# Substitutions in a minibinder against a Penicillium ricin B lectin domain-containing protein

The target was a ricin B lectin domain-containing protein from Penicillium.

Target sequence: MKSFLTLTALAALCNSAYCFREGTYQIGSARLEYTKVLTEVPGQEDLVFKTVTGHPGQIWDFTLTDEEDYFLVTNTLGAYIDCPALDSLCTAGEDPTSYRLEIVADNTYELVANGTGYFLRLADDNKLKLAGYGPGPEQEFILTEASEA

Starting binder sequence: SILRRLERQIEWLFRLYGGNPRIRRALDDTSRQFNALVRQGASAAQFNELQKQLRRQLIPIYIEMQ

All structures and effects on binding were computational predictions, and none was measured.

## Mutant 1: Lys52Arg

Lys52Arg ranked about level with the starting design, which remained the incumbent, or best design so far. In the binder's third helix, Lys52 had rested against target Glu94 and formed a salt bridge with target Asp95. Arginine instead hydrogen-bonded to the Glu94 backbone, apparently an even trade on this acidic loop.

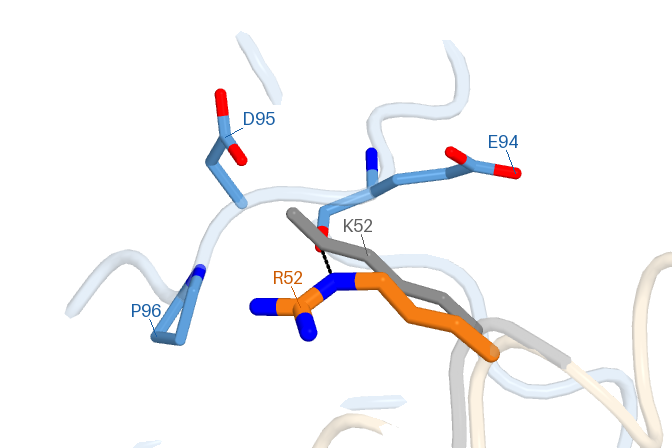
Lys52Arg beside target Glu94, Asp95 and Pro96, with the old side chain in gray, the new one in orange and target residues in blue. Only one of the repeated predictions is pictured each time, with dashes for its possible hydrogen bonds; the text follows the consensus of the predictions, so the two can differ.

## Mutant 2: Trp12Phe and Lys52Arg

Combining Trp12Phe with Lys52Arg left the ranking essentially unchanged, and neither was kept. Trp12, in the binder's first helix, had hydrogen-bonded to target Thr24 and lain against Thr24, Ile59 and Ala146. Phenylalanine, which lacks the ring nitrogen needed for that bond, contacted target Ile59 and Thr76. Binder Arg52 this time engaged both target Glu94 and Asp95.

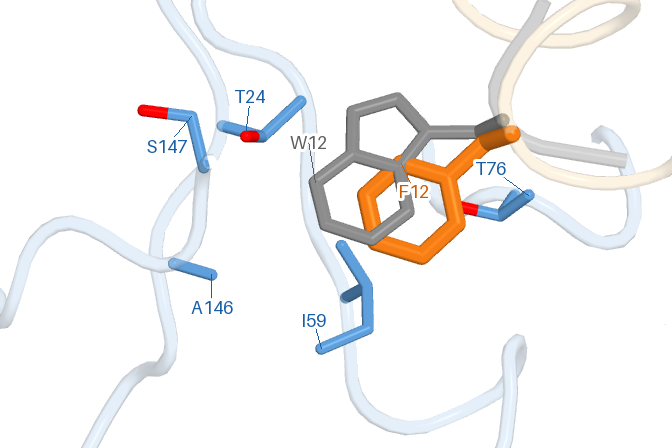
Trp12Phe with target Thr24, Ile59, Thr76 and Ala146.

## Mutant 3: Gln9Leu and Leu16Trp

Gln9Leu with Leu16Trp roughly tied with the incumbent and was set aside. In the first helix, Leu9 kept glutamine's contact with target Thr76 but could not hydrogen-bond to its backbone, suggesting that this bond was dispensable. Farther along, Leu16 had leaned on target Pro56, whereas the bulkier tryptophan only grazed target Ser147.

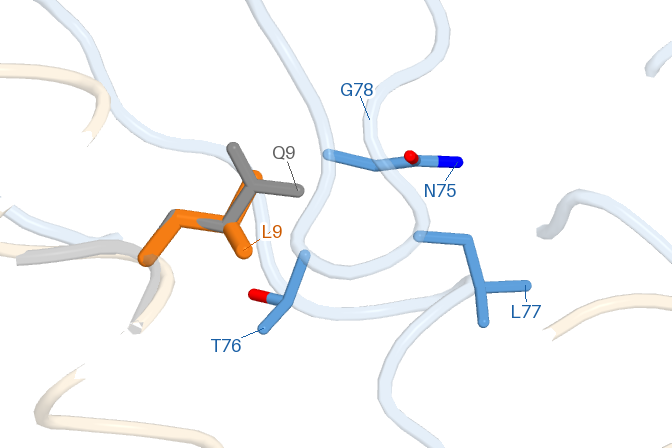
Gln9Leu next to target Asn75, Thr76, Leu77 and Gly78.

## Mutant 4: Tyr62Phe

Tyr62Phe outperformed the starting design in silico by a wide margin and became the incumbent. Both rings, projecting from the third helix, sat against target Pro42, Pro56 and Leu77. Phenylalanine lacks only the hydroxyl, so a likely explanation is that this nonpolar patch disfavored a polar group, which is costly to strip of water.

Elsewhere, binder Ile59 reached target Leu77, binder Arg5 settled against target Thr74, and binder Gln51 gained a hydrogen bond to target Tyr80. Binder Leu16 lost its contact with target Pro56.

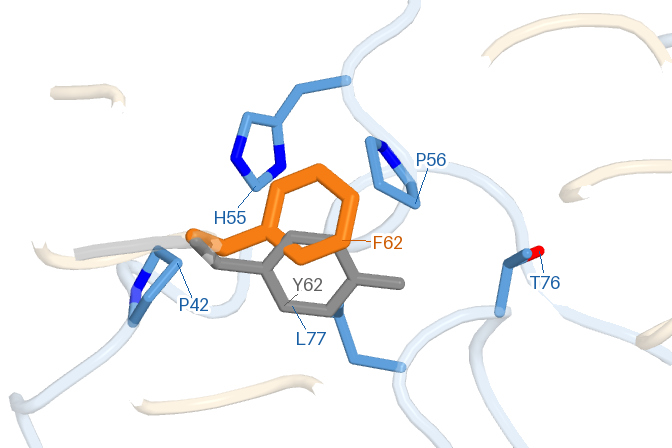
Tyr62Phe among target Pro42, Pro56 and Leu77.

## Mutant 5: Arg56His

Arg56His made no appreciable difference against the new incumbent and was not retained. In the third helix, arginine's salt bridge with target Glu94 gave way to a hydrogen bond and close contact with the same residue. A full positive charge seemed unnecessary here.

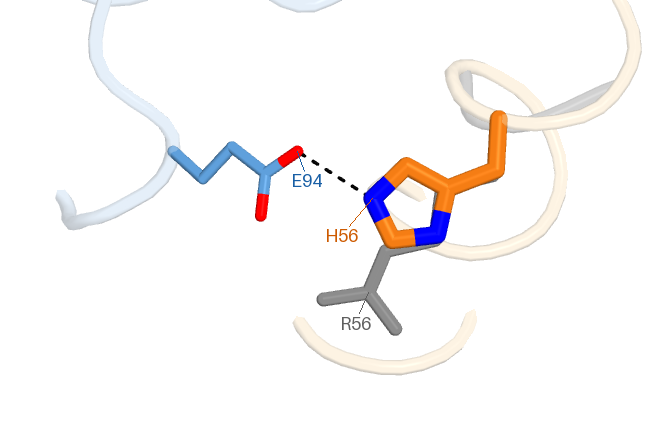
Arg56His opposite target Glu94.

## Mutant 6: Ile2Phe and Arg56Lys

With Ile2Phe and Arg56Lys, the design ranked much as before, so the incumbent stayed. Near the binder's N terminus, Ile2 had made no lasting target contact, while phenylalanine reached target Leu72 and Pro96. Binder Lys56 lost arginine's salt bridge to target Glu94. A gain and a loss may have cancelled, or both may have mattered little.

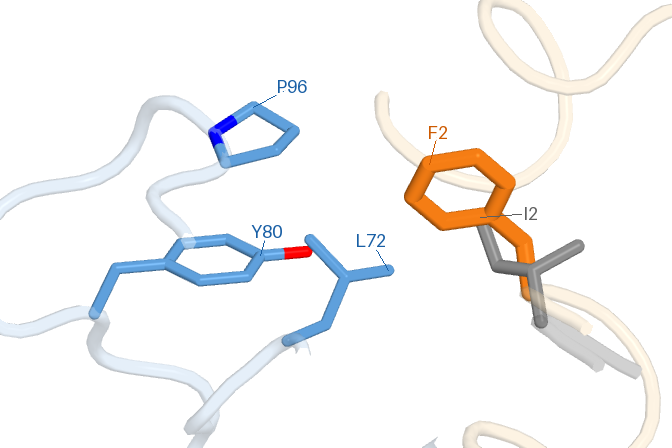
Ile2Phe near target Leu72, Tyr80 and Pro96.

## Mutant 7: Lys52Arg and Ile63Lys

Lys52Arg plus Ile63Lys performed on a par with the incumbent in silico and was dropped. Binder Arg52 preserved lysine's contacts with target Glu94 and Asp95 and added a hydrogen bond to the Glu94 backbone. Late in the third helix, Ile63 had fitted against target Pro42 and Gly43, which lysine only brushed.

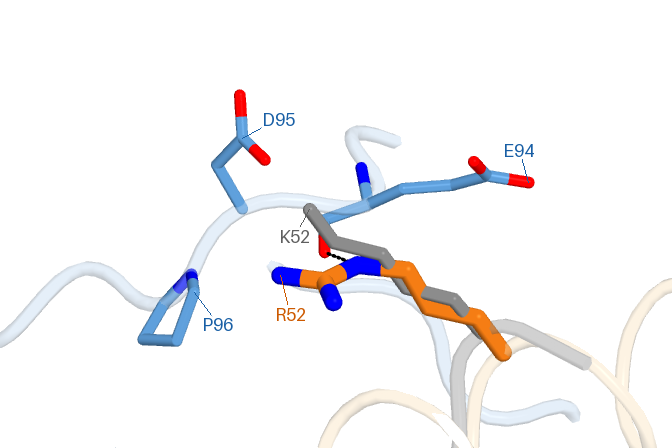
Lys52Arg alongside target Glu94, Asp95 and Pro96.

## Mutant 8: Arg55Gln

Arg55Gln ranked far lower than the incumbent and was rejected. From the third helix, Arg55 had formed a salt bridge with target Glu40, hydrogen-bonded to the backbone of target Leu77 and stretched across target Gly78 and Ala79. Glutamine is shorter and neutral, and probably could not do all these jobs. The mutant could not be placed reliably on the target, so its own contacts remained unknown.

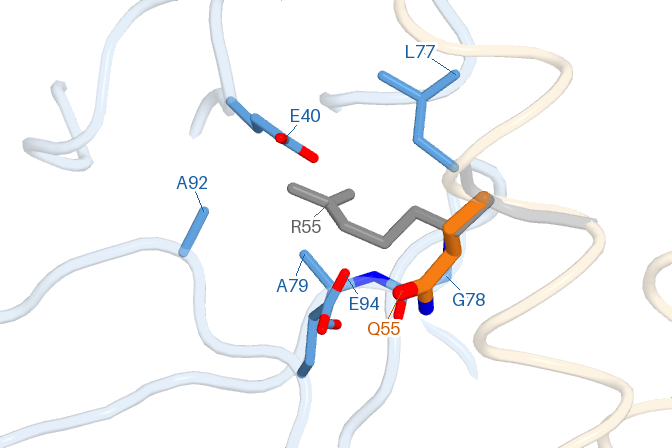
Arg55Gln, superimposed on the earlier design's pose, with target Glu40, Leu77, Gly78 and Ala79.

## Mutant 9: Leu13Pro

Leu13Pro underperformed in silico, leaving the incumbent in place. Proline touched target Thr76 as leucine had, but binder Arg5 and Arg8 lost their hydrogen bonds to target Thr74 and Thr63, respectively. Proline lacks the backbone amide hydrogen that a helix relies on, so it plausibly distorted the first helix.

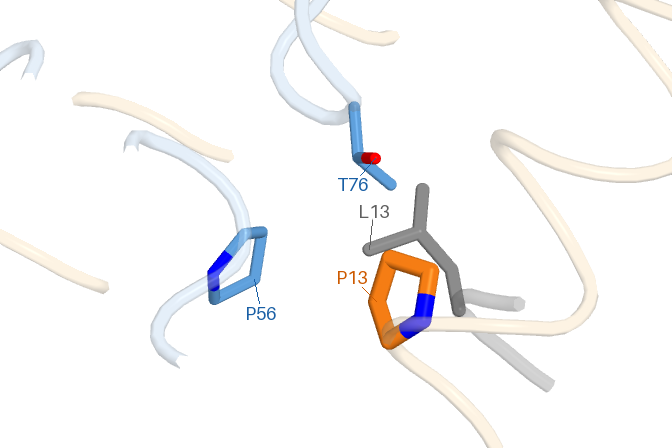
Leu13Pro with target Pro56 and Thr76.

## Mutant 10: Ile63Lys

On its own, Ile63Lys ranked about even with the incumbent and was again left behind. Isoleucine's contact with target Pro42 and Gly43 once more dwindled to a glancing one, while binder Asn48 picked up target Pro96. Snug nonpolar contact at binder position 63 appeared optional.

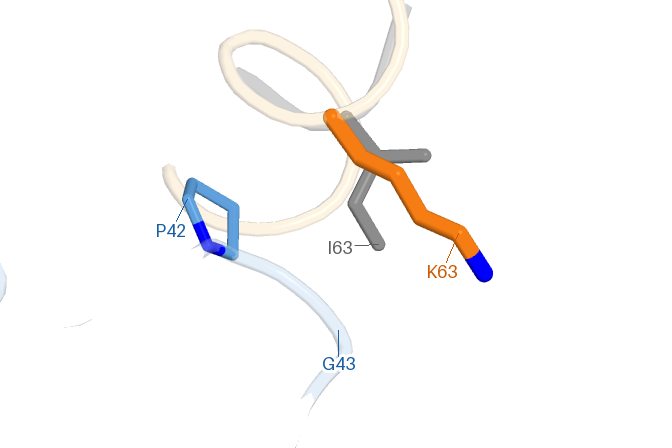
Ile63Lys beside target Pro42 and Gly43.

## Mutant 11: Gln9Asp

Gln9Asp fell far below the incumbent in the ranking and was discarded. Aspartate still touched target Thr76 but lost the hydrogen bond to its backbone. Binder Arg8 and Gln51 also lost bonds, to target Thr63 and Gly78, respectively. Leucine had given up the Thr76 bond without evident cost, albeit in a double mutant, so charge is the likelier cause. A carboxylate would sit poorly near backbone carbonyls.

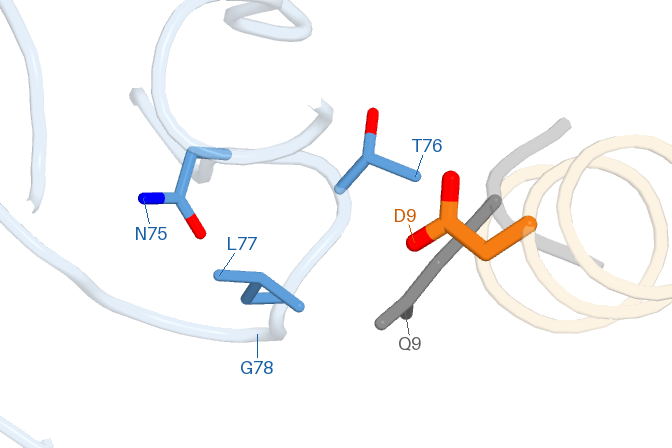
Gln9Asp facing target Asn75, Thr76, Leu77 and Gly78.

## Mutant 12: Gln9Arg

Gln9Arg ranked lower than the incumbent and was not kept. Arginine hydrogen-bonded to the backbone of target Asn75 rather than Thr76, and lay against target Thr76 and Gly78. Meanwhile binder Arg5, a helical turn away, lost its hold on target Thr74. Crowding or repulsion between the arginines may have contributed, and neither charge seemed to suit position 9.

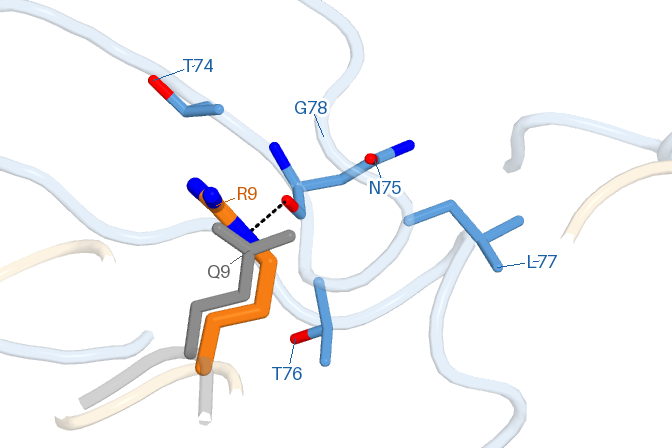
Gln9Arg with target Thr74, Asn75, Thr76 and Gly78.

## Mutant 13: Ser1Thr

The ranking hardly moved with Ser1Thr, and the incumbent stood. At the binder's N terminus, both residues only skimmed target Glu22, Thr63 and Leu64, so the extra methyl group presumably had little to act on.

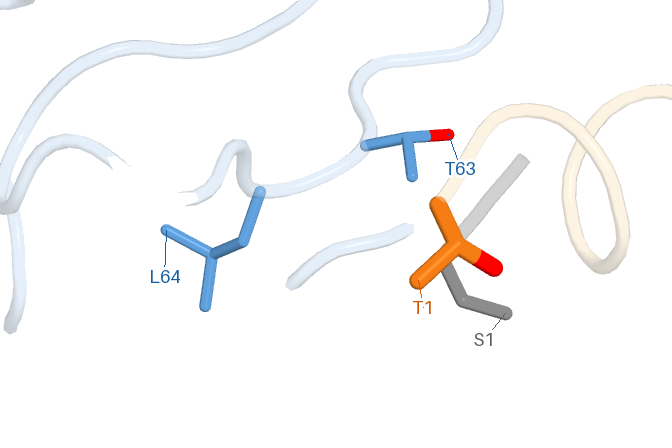
Ser1Thr near target Thr63 and Leu64.

## Mutant 14: Gln66Leu

Gln66Leu underperformed the incumbent in silico and went no further. The binder's C-terminal glutamine had rested on target Pro42 and hydrogen-bonded to its backbone. Leucine contacted target Pro42 and His55 without that bond, and binder Gln51 lost its bond to target Tyr80. Added nonpolar contact apparently could not replace a polar anchor at the chain's end.

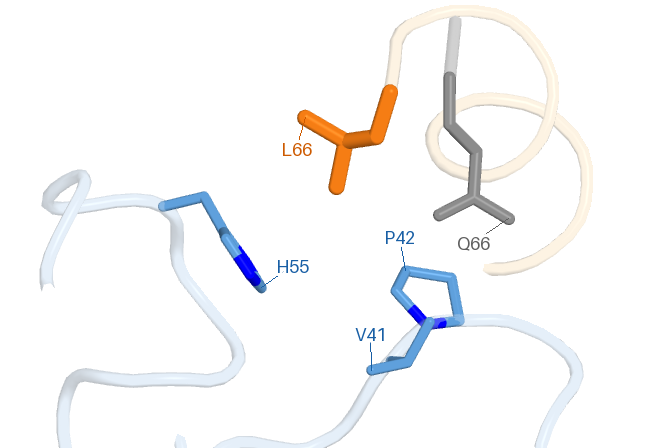
Gln66Leu next to target Val41, Pro42 and His55.

## Mutant 15: Leu3Ala and Leu16Asn

Together, Leu3Ala and Leu16Asn ranked higher, and both joined Tyr62Phe in a new incumbent. Both lay in the first helix, where position 3 made no stable target contact before or after. Leu16 had only grazed target Gly54, and asparagine came just as lightly against target Glu148 and Ala149.

These contacts did not explain the gain, and neither substitution could be credited alone. The helix may have shifted: binder Trp12 gained contact with target Pro56 and Thr76, while binder Arg5 lost its hydrogen bonds to target Thr74 and Tyr80.

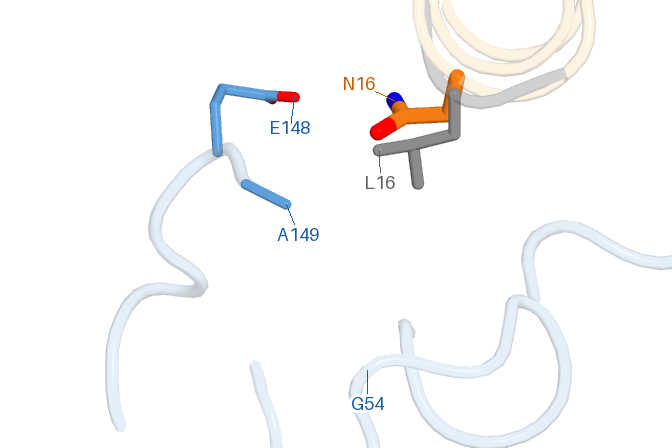
Leu16Asn with target Gly54, Glu148 and Ala149.

## Mutant 16: Arg5Ser

Arg5Ser outperformed the incumbent in silico and was carried forward. By this stage, Arg5 merely leaned on target Asp61 and Thr74. Serine hydrogen-bonded to target Asp61 and Thr63, and binder Ser1 gained a backbone-to-backbone bond with Leu64 on the same target strand. The smaller side chain probably let the start of the first helix nestle against that strand.

In the third helix, Gln51 exchanged its bond to target Gly78 for one to target Thr74, and Asn48 lost a bond to target Tyr80.

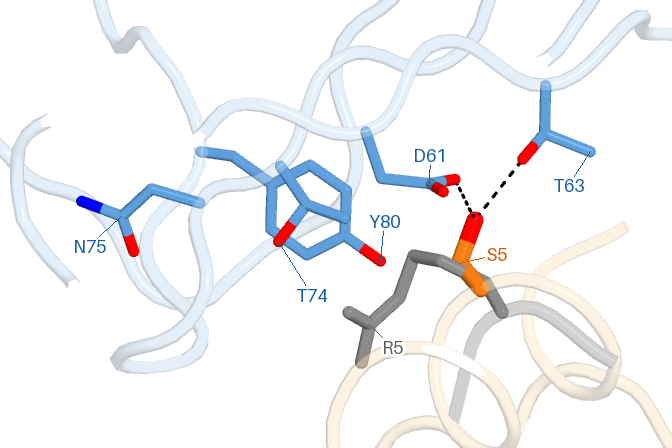
Arg5Ser among target Asp61, Thr63, Thr74 and Tyr80.

## Mutant 17: Arg56Lys

Arg56Lys alone ranked alongside the incumbent and was not adopted. The salt bridge to target Glu94 disappeared, and lysine found no consistent partner. As the earlier substitutions at this position had suggested, that bridge seemed to contribute little.

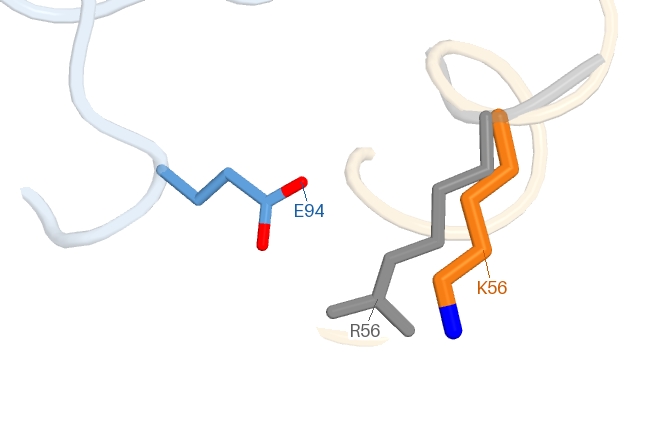
Arg56Lys near target Glu94.

## Mutant 18: Arg4Ser and Phe62Met

Arg4Ser with Phe62Met roughly matched the incumbent in silico and did not replace it. In the first helix, Arg4 had formed a salt bridge with target Glu22 and pressed on target Thr63, whereas serine only brushed Thr63. Binder Met62 covered target Pro42, Pro56 and Leu77 as phenylalanine had. Although the substitutions were not separated, this suggested that nonpolar character mattered more there than an aromatic ring.

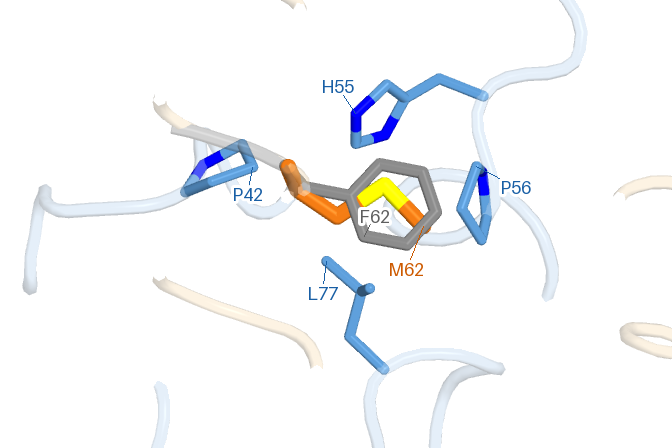
Phe62Met with target Pro42, His55, Pro56 and Leu77.

## The final design

Mutant 16 was the best design overall. It carried Leu3Ala, Arg5Ser, Leu16Asn and Tyr62Phe, ranked far higher than the start, and had a confidently predicted interface.

Final binder sequence: SIARSLERQIEWLFRNYGGNPRIRRALDDTSRQFNALVRQGASAAQFNELQKQLRRQLIPIFIEMQ

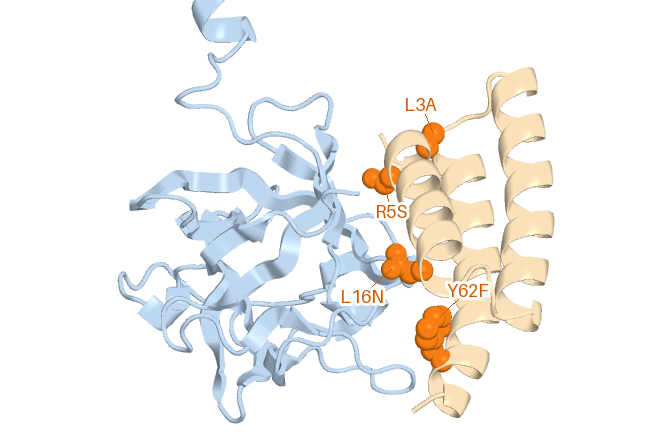
The whole final complex, with the target in pale blue, the binder in pale orange and the side chains that differ from the start as orange spheres.

## What this target wants from a binder

In the binder's third helix, the predictions favored arginine at position 55, bridging to target Glu40 and bonding to the target's Leu77 backbone. They also favored a nonpolar side chain at position 62 against target Pro42, Pro56 and Leu77. Phenylalanine ranked far above tyrosine, and methionine appeared acceptable. Beyond the helix, Gln66, bonded to the target's Pro42 backbone, was preferred to leucine.

In the first helix, the predictions favored a small hydrogen-bonding residue at position 5, facing target Asp61 and Thr63, at least once the Ala3 and Asn16 pair was present. Position 9 fared best uncharged beside target Thr76. An aromatic residue at binder position 12 covered target Ile59, though no other kind was tried.

The substitutions to avoid, by these predictions, were glutamine at binder position 55, either charge at 9, proline at 13, leucine at 66 and a return to tyrosine at 62. Binder positions 1, 52, 56 and 63 tolerated what was tried. Arg55 and Arg56 both formed modelled salt bridges, yet only Arg56 was replaced without penalty, so a contact's presence alone was a poor guide to its worth in predicted binding.